Student: The target is a DUF4404 family protein from Alcaligenaceae: MTIVKSDGGIVDACAEQAALLSKRAHKEALSGAALDAEVAALLDGFRQQIGRSGSDVEPEDVTRKLATRLRLYADTLYDEMPEAKEVLLRLAEGVERQEA

The starting nanobody, numbered sequentially along its chain, is: QVQLVESGGGLVQAGGSLRLSCAASGSFFRILGMGWYRQAPGKQRELVAVIDDDGSPLYADSVEGRSTISSDNAKNTVYLQLSSLKPEDTAVYYCNAKVGFSRGSSGYDTYWGQGTQVTVSS

Folding the sequences together gives this model.
């Protein structure tokens, strides 16, 4: 079996983690400092995963793809879930800002 | 500045299949995603599927397992293959595109096509 050496599915993995937090924020009505801490921790994890994405992919390109994916999730699957949408948009913005 | 042209709609018998196409043209930096929505008579427009510029698809629950979205980025074209069609799939299908503001940005504007009618007879 040949291992794919592109981003290794990092965008997919990070997007799944983002979707899980966003769904939980919706279901549990997460807010305030607790939510802020989870968003920050997830962003830090994204930075670490992006930094390990492999030699064939620029971190800036992975960052843009992830942010795009999160905005697409917010505008499509979660458009009618305000708490989830907000989390996704915060993560998208956070990913881009931290790579600047 | 972006035009979307849908094609492939029409009348099909229940259990049949249909492939919709949507080609984007005009002046733009980059298409970040393309997708399909549908609107049946008397209902609100709903998501069917979207695919990003990395080729990763998202499907609404109502069509998962019965549809496949794909893209040809060189032609700025998205395809939606519908299978096992049911009369309740009858709707106008609208293409949309998420068009990026600039190089490297994840932000976008959304553009819509005119729609193509899909009618599934029993």
């Amino acid at each position: 079996m040949t291992i794919v050496k592109s981003d290794g599915g990092i965008v997919d993995a990070c997007a799944e983690q983002a979707a899980l937090l966003s769904k939980r924020a919706h279901k549990e009505a997460l807010s305030g400092a607790a939510l802020d801490a989870e968003v920050a921790a997830l962003l830090d994890g994204f930075r670490q995963q992006i930094g390990r994405s492999g030699s064939d992919v620029e971190p800036e390109d992975v960052t843009r793809k992830l942010a795009t994916r999160l905005r697409l999730y917010a505008d499509t699957l979660y458009d009618e879930m305000p708490e989830a949408k907000e989390v996704l948009l915060r993560l998208a913005e956070g990913v881009e800002r931290q790579e600047a | 500045q972006v035009q979307l042209v849908e094609s492939g709609g029409g009348l099909v018998q229940a259990g049949g299949s249909l492939r919709l196409s949507c080609a984007a043209s005009g002046s733009f930096f980059r298409i970040l995603g393309m997708g399909w929505y549908r609107q049946a008579p008397g209902k609100q427009r709903e998501l069917v599927a979207v695919i990003d510029d990395d080729g990763s698809p998202l499907y609404a629950d109502s069509v998962e397992g019965r549809s496949t979205i794909s893209s040809d980025n060189a032609k700025n074209t998205v395809y939606l293959q519908l299978s096992s069609l049911k009369p309740e799939d009858t709707a106008v299908y609208y293409c949309n595109a998420k068009v990026g503001f600039s190089r490297g940005s994840s932000g976008y504007d959304t553009y819509w096509g005119q729609g193509t009618q899909v009618t599934v007879s029993s």

Tutor: Every structure and binding effect discussed here is inferred by computation, not measured.

Student: The first variant changes the binder's S to Y at position 56 and K to Y at position 98. S56, in CDR2, hydrogen-bonds to target R69, and K98, in CDR3, rests against target L72. Do these mutations improve interface complementarity?

Tutor: Yes, predicted binding improves, and this variant becomes the reference. Y56 lies against target D12 and R69, while Y98 keeps the L72 contact. The rings may cover more surface, though neither mutation can be credited alone.

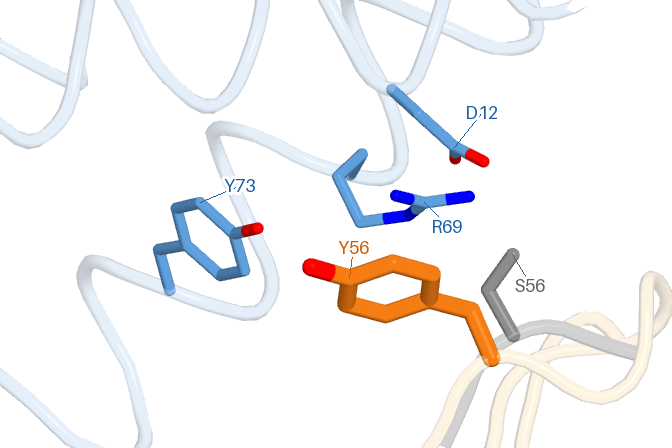
S to Y at position 56, with the old side chain gray, the new one orange and target D12, R69 and Y73 blue. Only one of the repeated predictions is pictured each time, with dashes for its possible hydrogen bonds; the description keeps to bonds found in a majority of the models.

Student: Binder L58, in CDR2, sits against target Y73 and L77. Is the reference improved by L to S at position 58?

Tutor: It appears not; predicted binding worsens. Serine only grazes those residues, and is probably too small and polar for this hydrophobic patch.

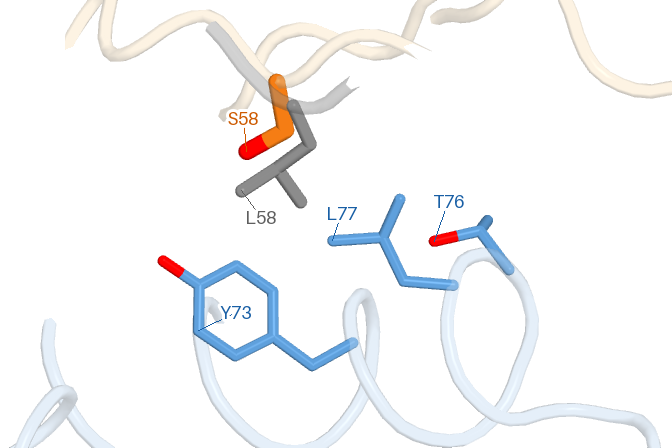
L to S at position 58, with target Y73, T76 and L77.

Student: Binder V50, in CDR2, touches target T76. Does V to T at position 50 sacrifice binding strength?

Tutor: Yes, predicted strength drops sharply, and no reliable binding arrangement emerges. Threonine resembles valine in shape, so the cost may come from putting a hydroxyl in a nonpolar spot.

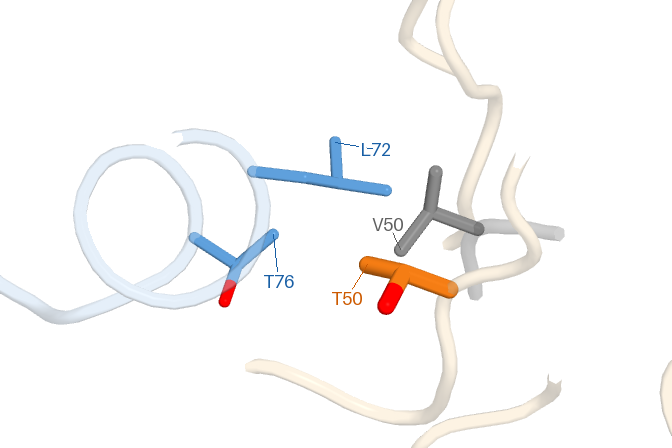
V to T at position 50, with target L72 and T76.

Student: Binder D52, in CDR2, forms a salt bridge with target R69, and Y56 contacts target D12 and R69. Will the target be bound less tightly after D to E at position 52 and Y to I at position 56?

Tutor: Yes, much less tightly in the prediction, which cannot place the binder with confidence. A longer acid and the loss of a ring could each disturb the fit around R69, but their effects cannot be separated.

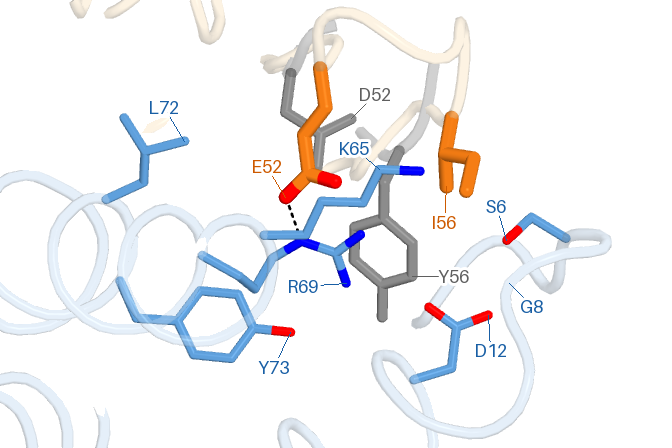
D to E at position 52 and Y to I at position 56, with target residues including D12, K65, R69 and Y73.

Student: Binder Y108, in CDR3, lies against target R71 and L72, hydrogen-bonding to D75 and the R71 backbone. Say whether Y to S at position 108 hurts or helps.

Tutor: It hurts predicted binding badly. S108 makes no lasting contact, the binder shifts, and its S106 loses target A67, T68 and R71. New contacts, from binder Y98 to D75 and S105 to E96, do not compensate. The tyrosine probably anchors this loop.

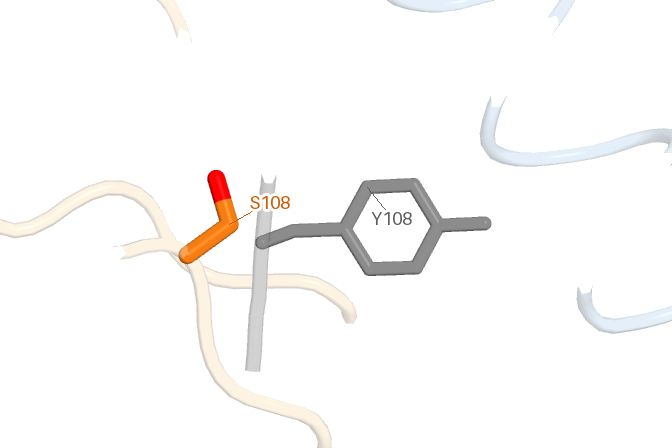
Y to S at position 108, with the old binder overlaid on the new pose and no target residue near enough to draw.

Student: Binder L32, in CDR1, touches target T68, and Y56 touches D12 and R69. What is the impact of L to I at position 32 with Y to F at position 56?

Tutor: Computed binding strength decreases. I32 still meets T68, but F56 keeps only R69, and binder S106 loses T68. The tyrosine hydroxyl may help reach D12, although either mutation could be responsible.

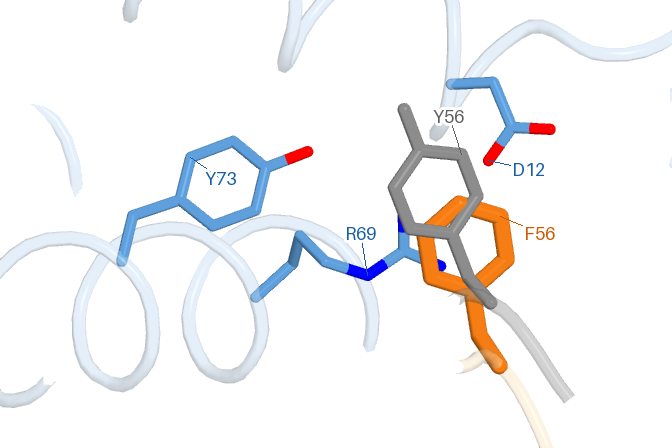
Y to F at position 56, with target D12, R69 and Y73.

Student: Binder Y98 rests on target L72. Does Y to S at position 98 improve complementarity?

Tutor: No, predicted binding is far worse, with no dependable model of the complex. Serine probably leaves a gap over L72.

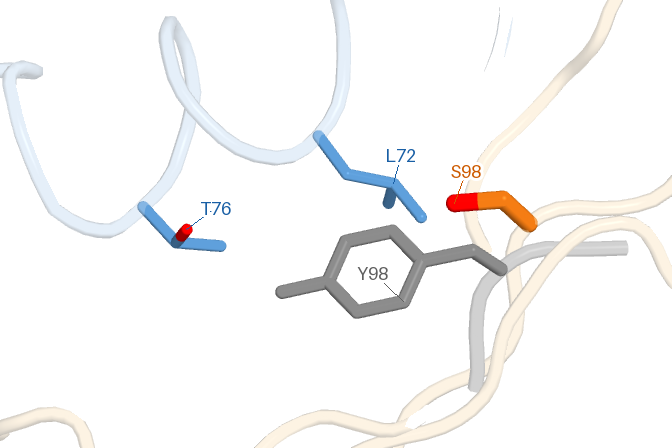
Y to S at position 98, with target L72 and T76.

Student: Is the binder improved by L to F at position 32 alone, where the leucine meets target T68?

Tutor: It appears not; modelled binding weakens. F32 still touches T68, but binder S106 loses its hydrogen bond to target R71. The bulkier ring may nudge CDR3 out of place.

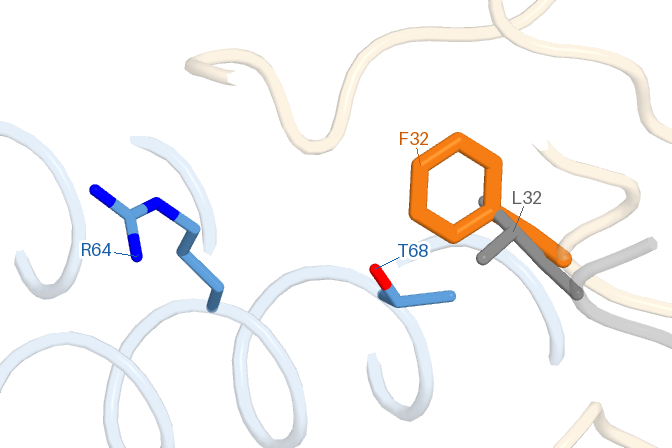
L to F at position 32, with target R64 and T68.

Student: Does L to R at position 58, where the leucine covers target Y73 and L77, sacrifice strength?

Tutor: Yes, predicted strength falls. R58 keeps both contacts and adds a hydrogen bond to Y73, while binder Y98 gains target T76. Those contacts do not explain the decline; perhaps partly burying a charge costs more than they return.

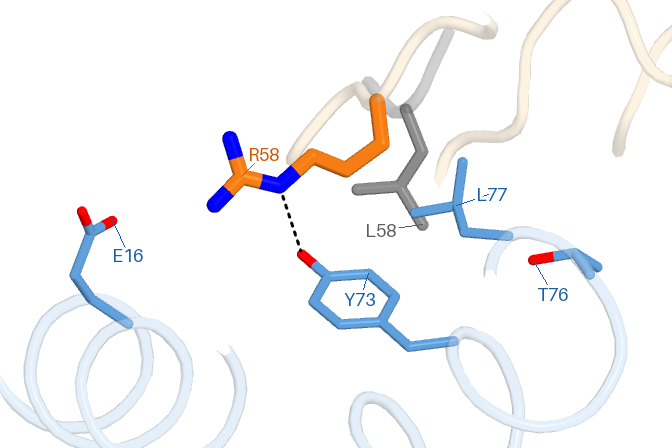
L to R at position 58, with target E16, Y73, T76 and L77.

Student: Will the target be bound less tightly after Y to I at position 98, the binder's contact with target L72?

Tutor: Yes, the prediction is for far looser binding. I98 still reaches L72, but the binder moves and its S106 loses target A67, T68 and R71. Taken with the serine result, this suggests that reach and shape matter here beyond hydrophobicity.

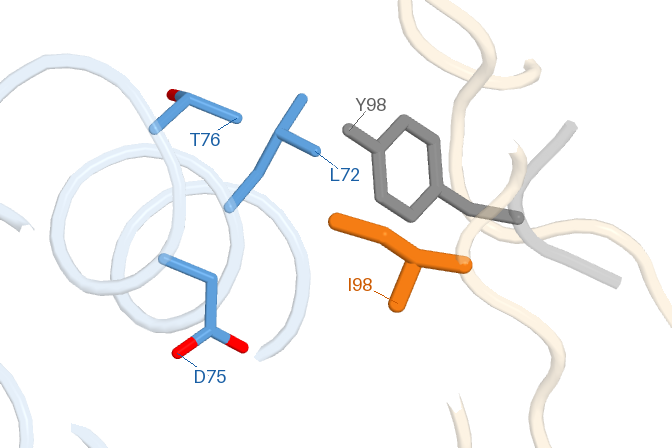
Y to I at position 98, with target L72, D75 and T76.

Student: Binder D54, in CDR2, forms a salt bridge with target K65. Does D to T at position 54 hurt or help?

Tutor: It helps predicted binding, and this variant is the new reference. T54 rests against K65 and hydrogen-bonds to target R69. Together these may outweigh the salt bridge, since exposed ion pairs often contribute little.

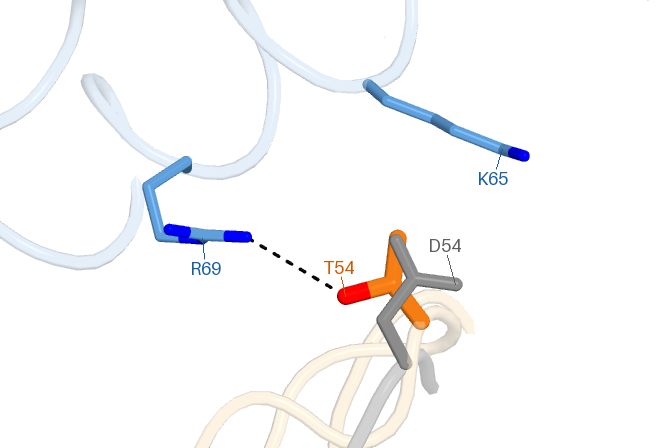
D to T at position 54, with target K65 and R69.

Student: Binder S105, in CDR3, only brushes target R64 and E96. Identify the impact of S to R at position 105.

Tutor: Predicted strength decreases greatly. R105 finds no stable partner, and neighbouring S106 loses target A67, T68 and R71. The large side chain may disturb the loop's seating.

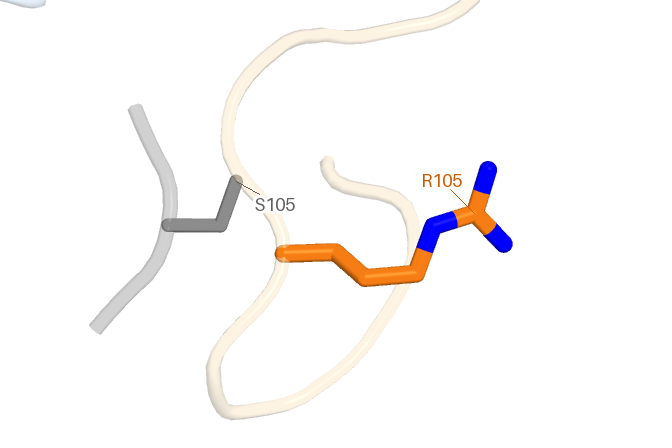
S to R at position 105, with the old binder overlaid on the new pose and no target residue near enough to draw.

Student: Binder G107, also in CDR3, makes only faint contact with target R71. Does G to E at position 107 improve complementarity?

Tutor: No, modelled binding worsens greatly. E107 forms no lasting contact, despite the chance of pairing with R71. The binder shifts: its Y98 gains target T76, but T54 loses its bond to R69, and S106 leaves A67 and T68. Why glutamate causes this is unclear.

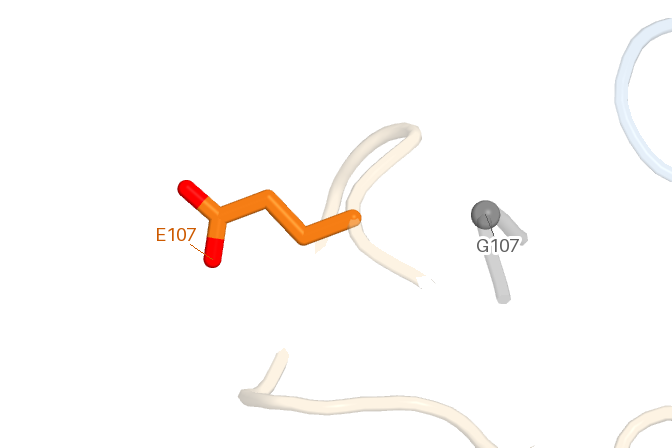
G to E at position 107, with the old binder overlaid on the new pose and no target residue near enough to draw.

Student: Is the binder improved by L to P at position 58, replacing the leucine against target Y73 and L77?

Tutor: It appears not; predicted binding is much worse. P58 keeps only L77, and the binder is displaced, its framework L47 losing target L77 and its Y108 no longer lying against R71. Proline probably covers too little and may distort the backbone.

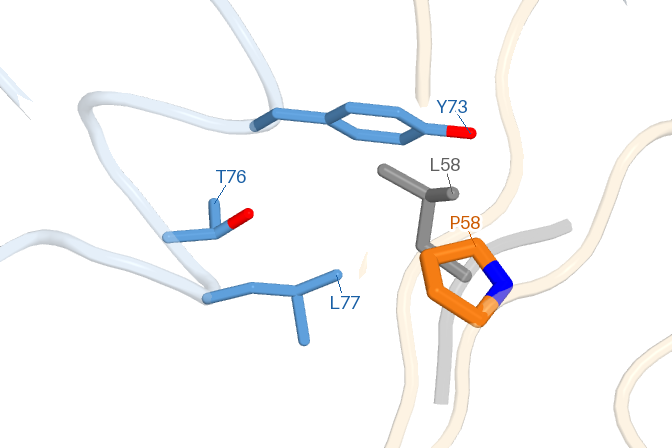
L to P at position 58, with target Y73, T76 and L77.

Student: Does L to V at position 32, beside target T68, sacrifice strength?

Tutor: No, predicted strength is roughly preserved, and the reference stays as it is. V32 still touches T68, so a smaller aliphatic side chain seems sufficient.

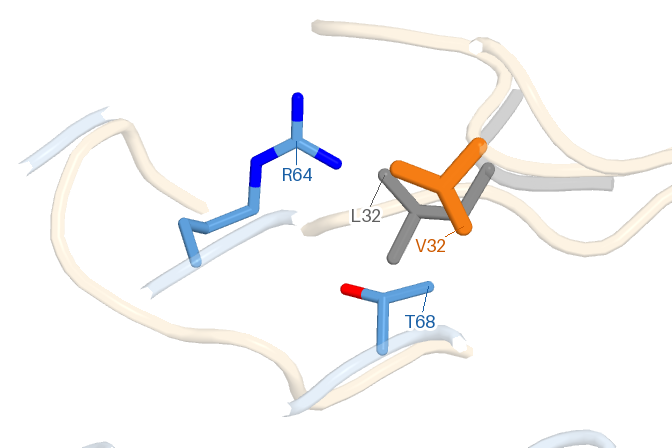
L to V at position 32, with target R64 and T68.

Student: Will the target be bound less tightly after G to R at position 107, where the glycine just skims target R71?

Tutor: No, it is predicted to be bound more tightly, and this variant becomes the reference. R107 lies against R71 despite their like charges. Arginines can stack their flat ends, which may explain why it fares better than glycine or glutamate.

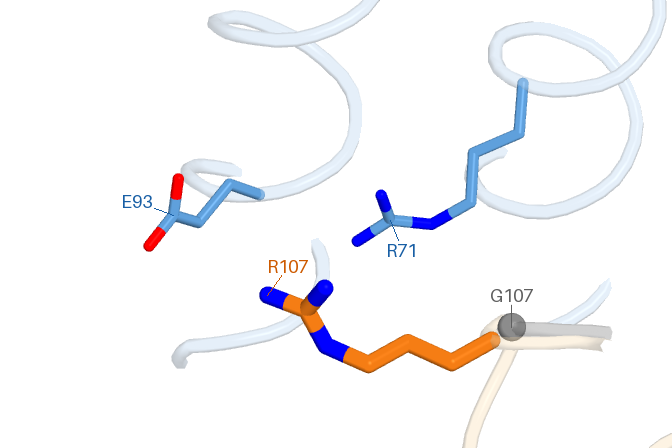
G to R at position 107, with target R71 and E93.

Student: Which design is best overall?

Tutor: That last variant, with a confidently modelled interface and far better predicted binding than the start. It carries T54, Y56, Y98 and R107: QVQLVESGGGLVQAGGSLRLSCAASGSFFRILGMGWYRQAPGKQRELVAVIDDTGYPLYADSVEGRSTISSDNAKNTVYLQLSSLKPEDTAVYYCNAYVGFSRGSSRYDTYWGQGTQVTVSS

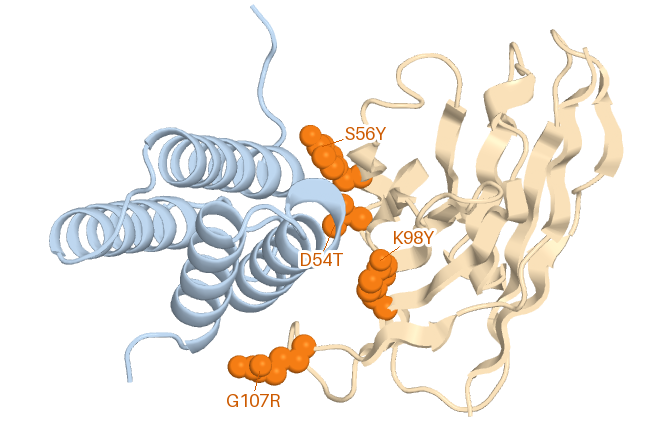
The final complex, with the target pale blue, the binder pale orange and side chains that differ from the start as orange spheres.

Student: What does this target want from a binder?

Tutor: The predictions favor nonpolar cover over its helical residues L72, Y73, T76 and L77, supplied by binder L47, V50, L58 and Y98. Around target R64, K65 and R69, the best design keeps salt bridges from D53 and D52, with threonine at 54 and tyrosine at 56. Target R71 is met by binder S106, R107 and Y108, with S106 also bonding to target E96 and Y108 to D75. At binder position 32, leucine or valine suits target T68.

The predictions argue against threonine at binder position 50, serine, arginine or proline at 58, serine or isoleucine at 98, and serine at 108. They also disfavor phenylalanine at 32, arginine at 105 and glutamate at 107, each of which loosens the hold of binder S106 on the target.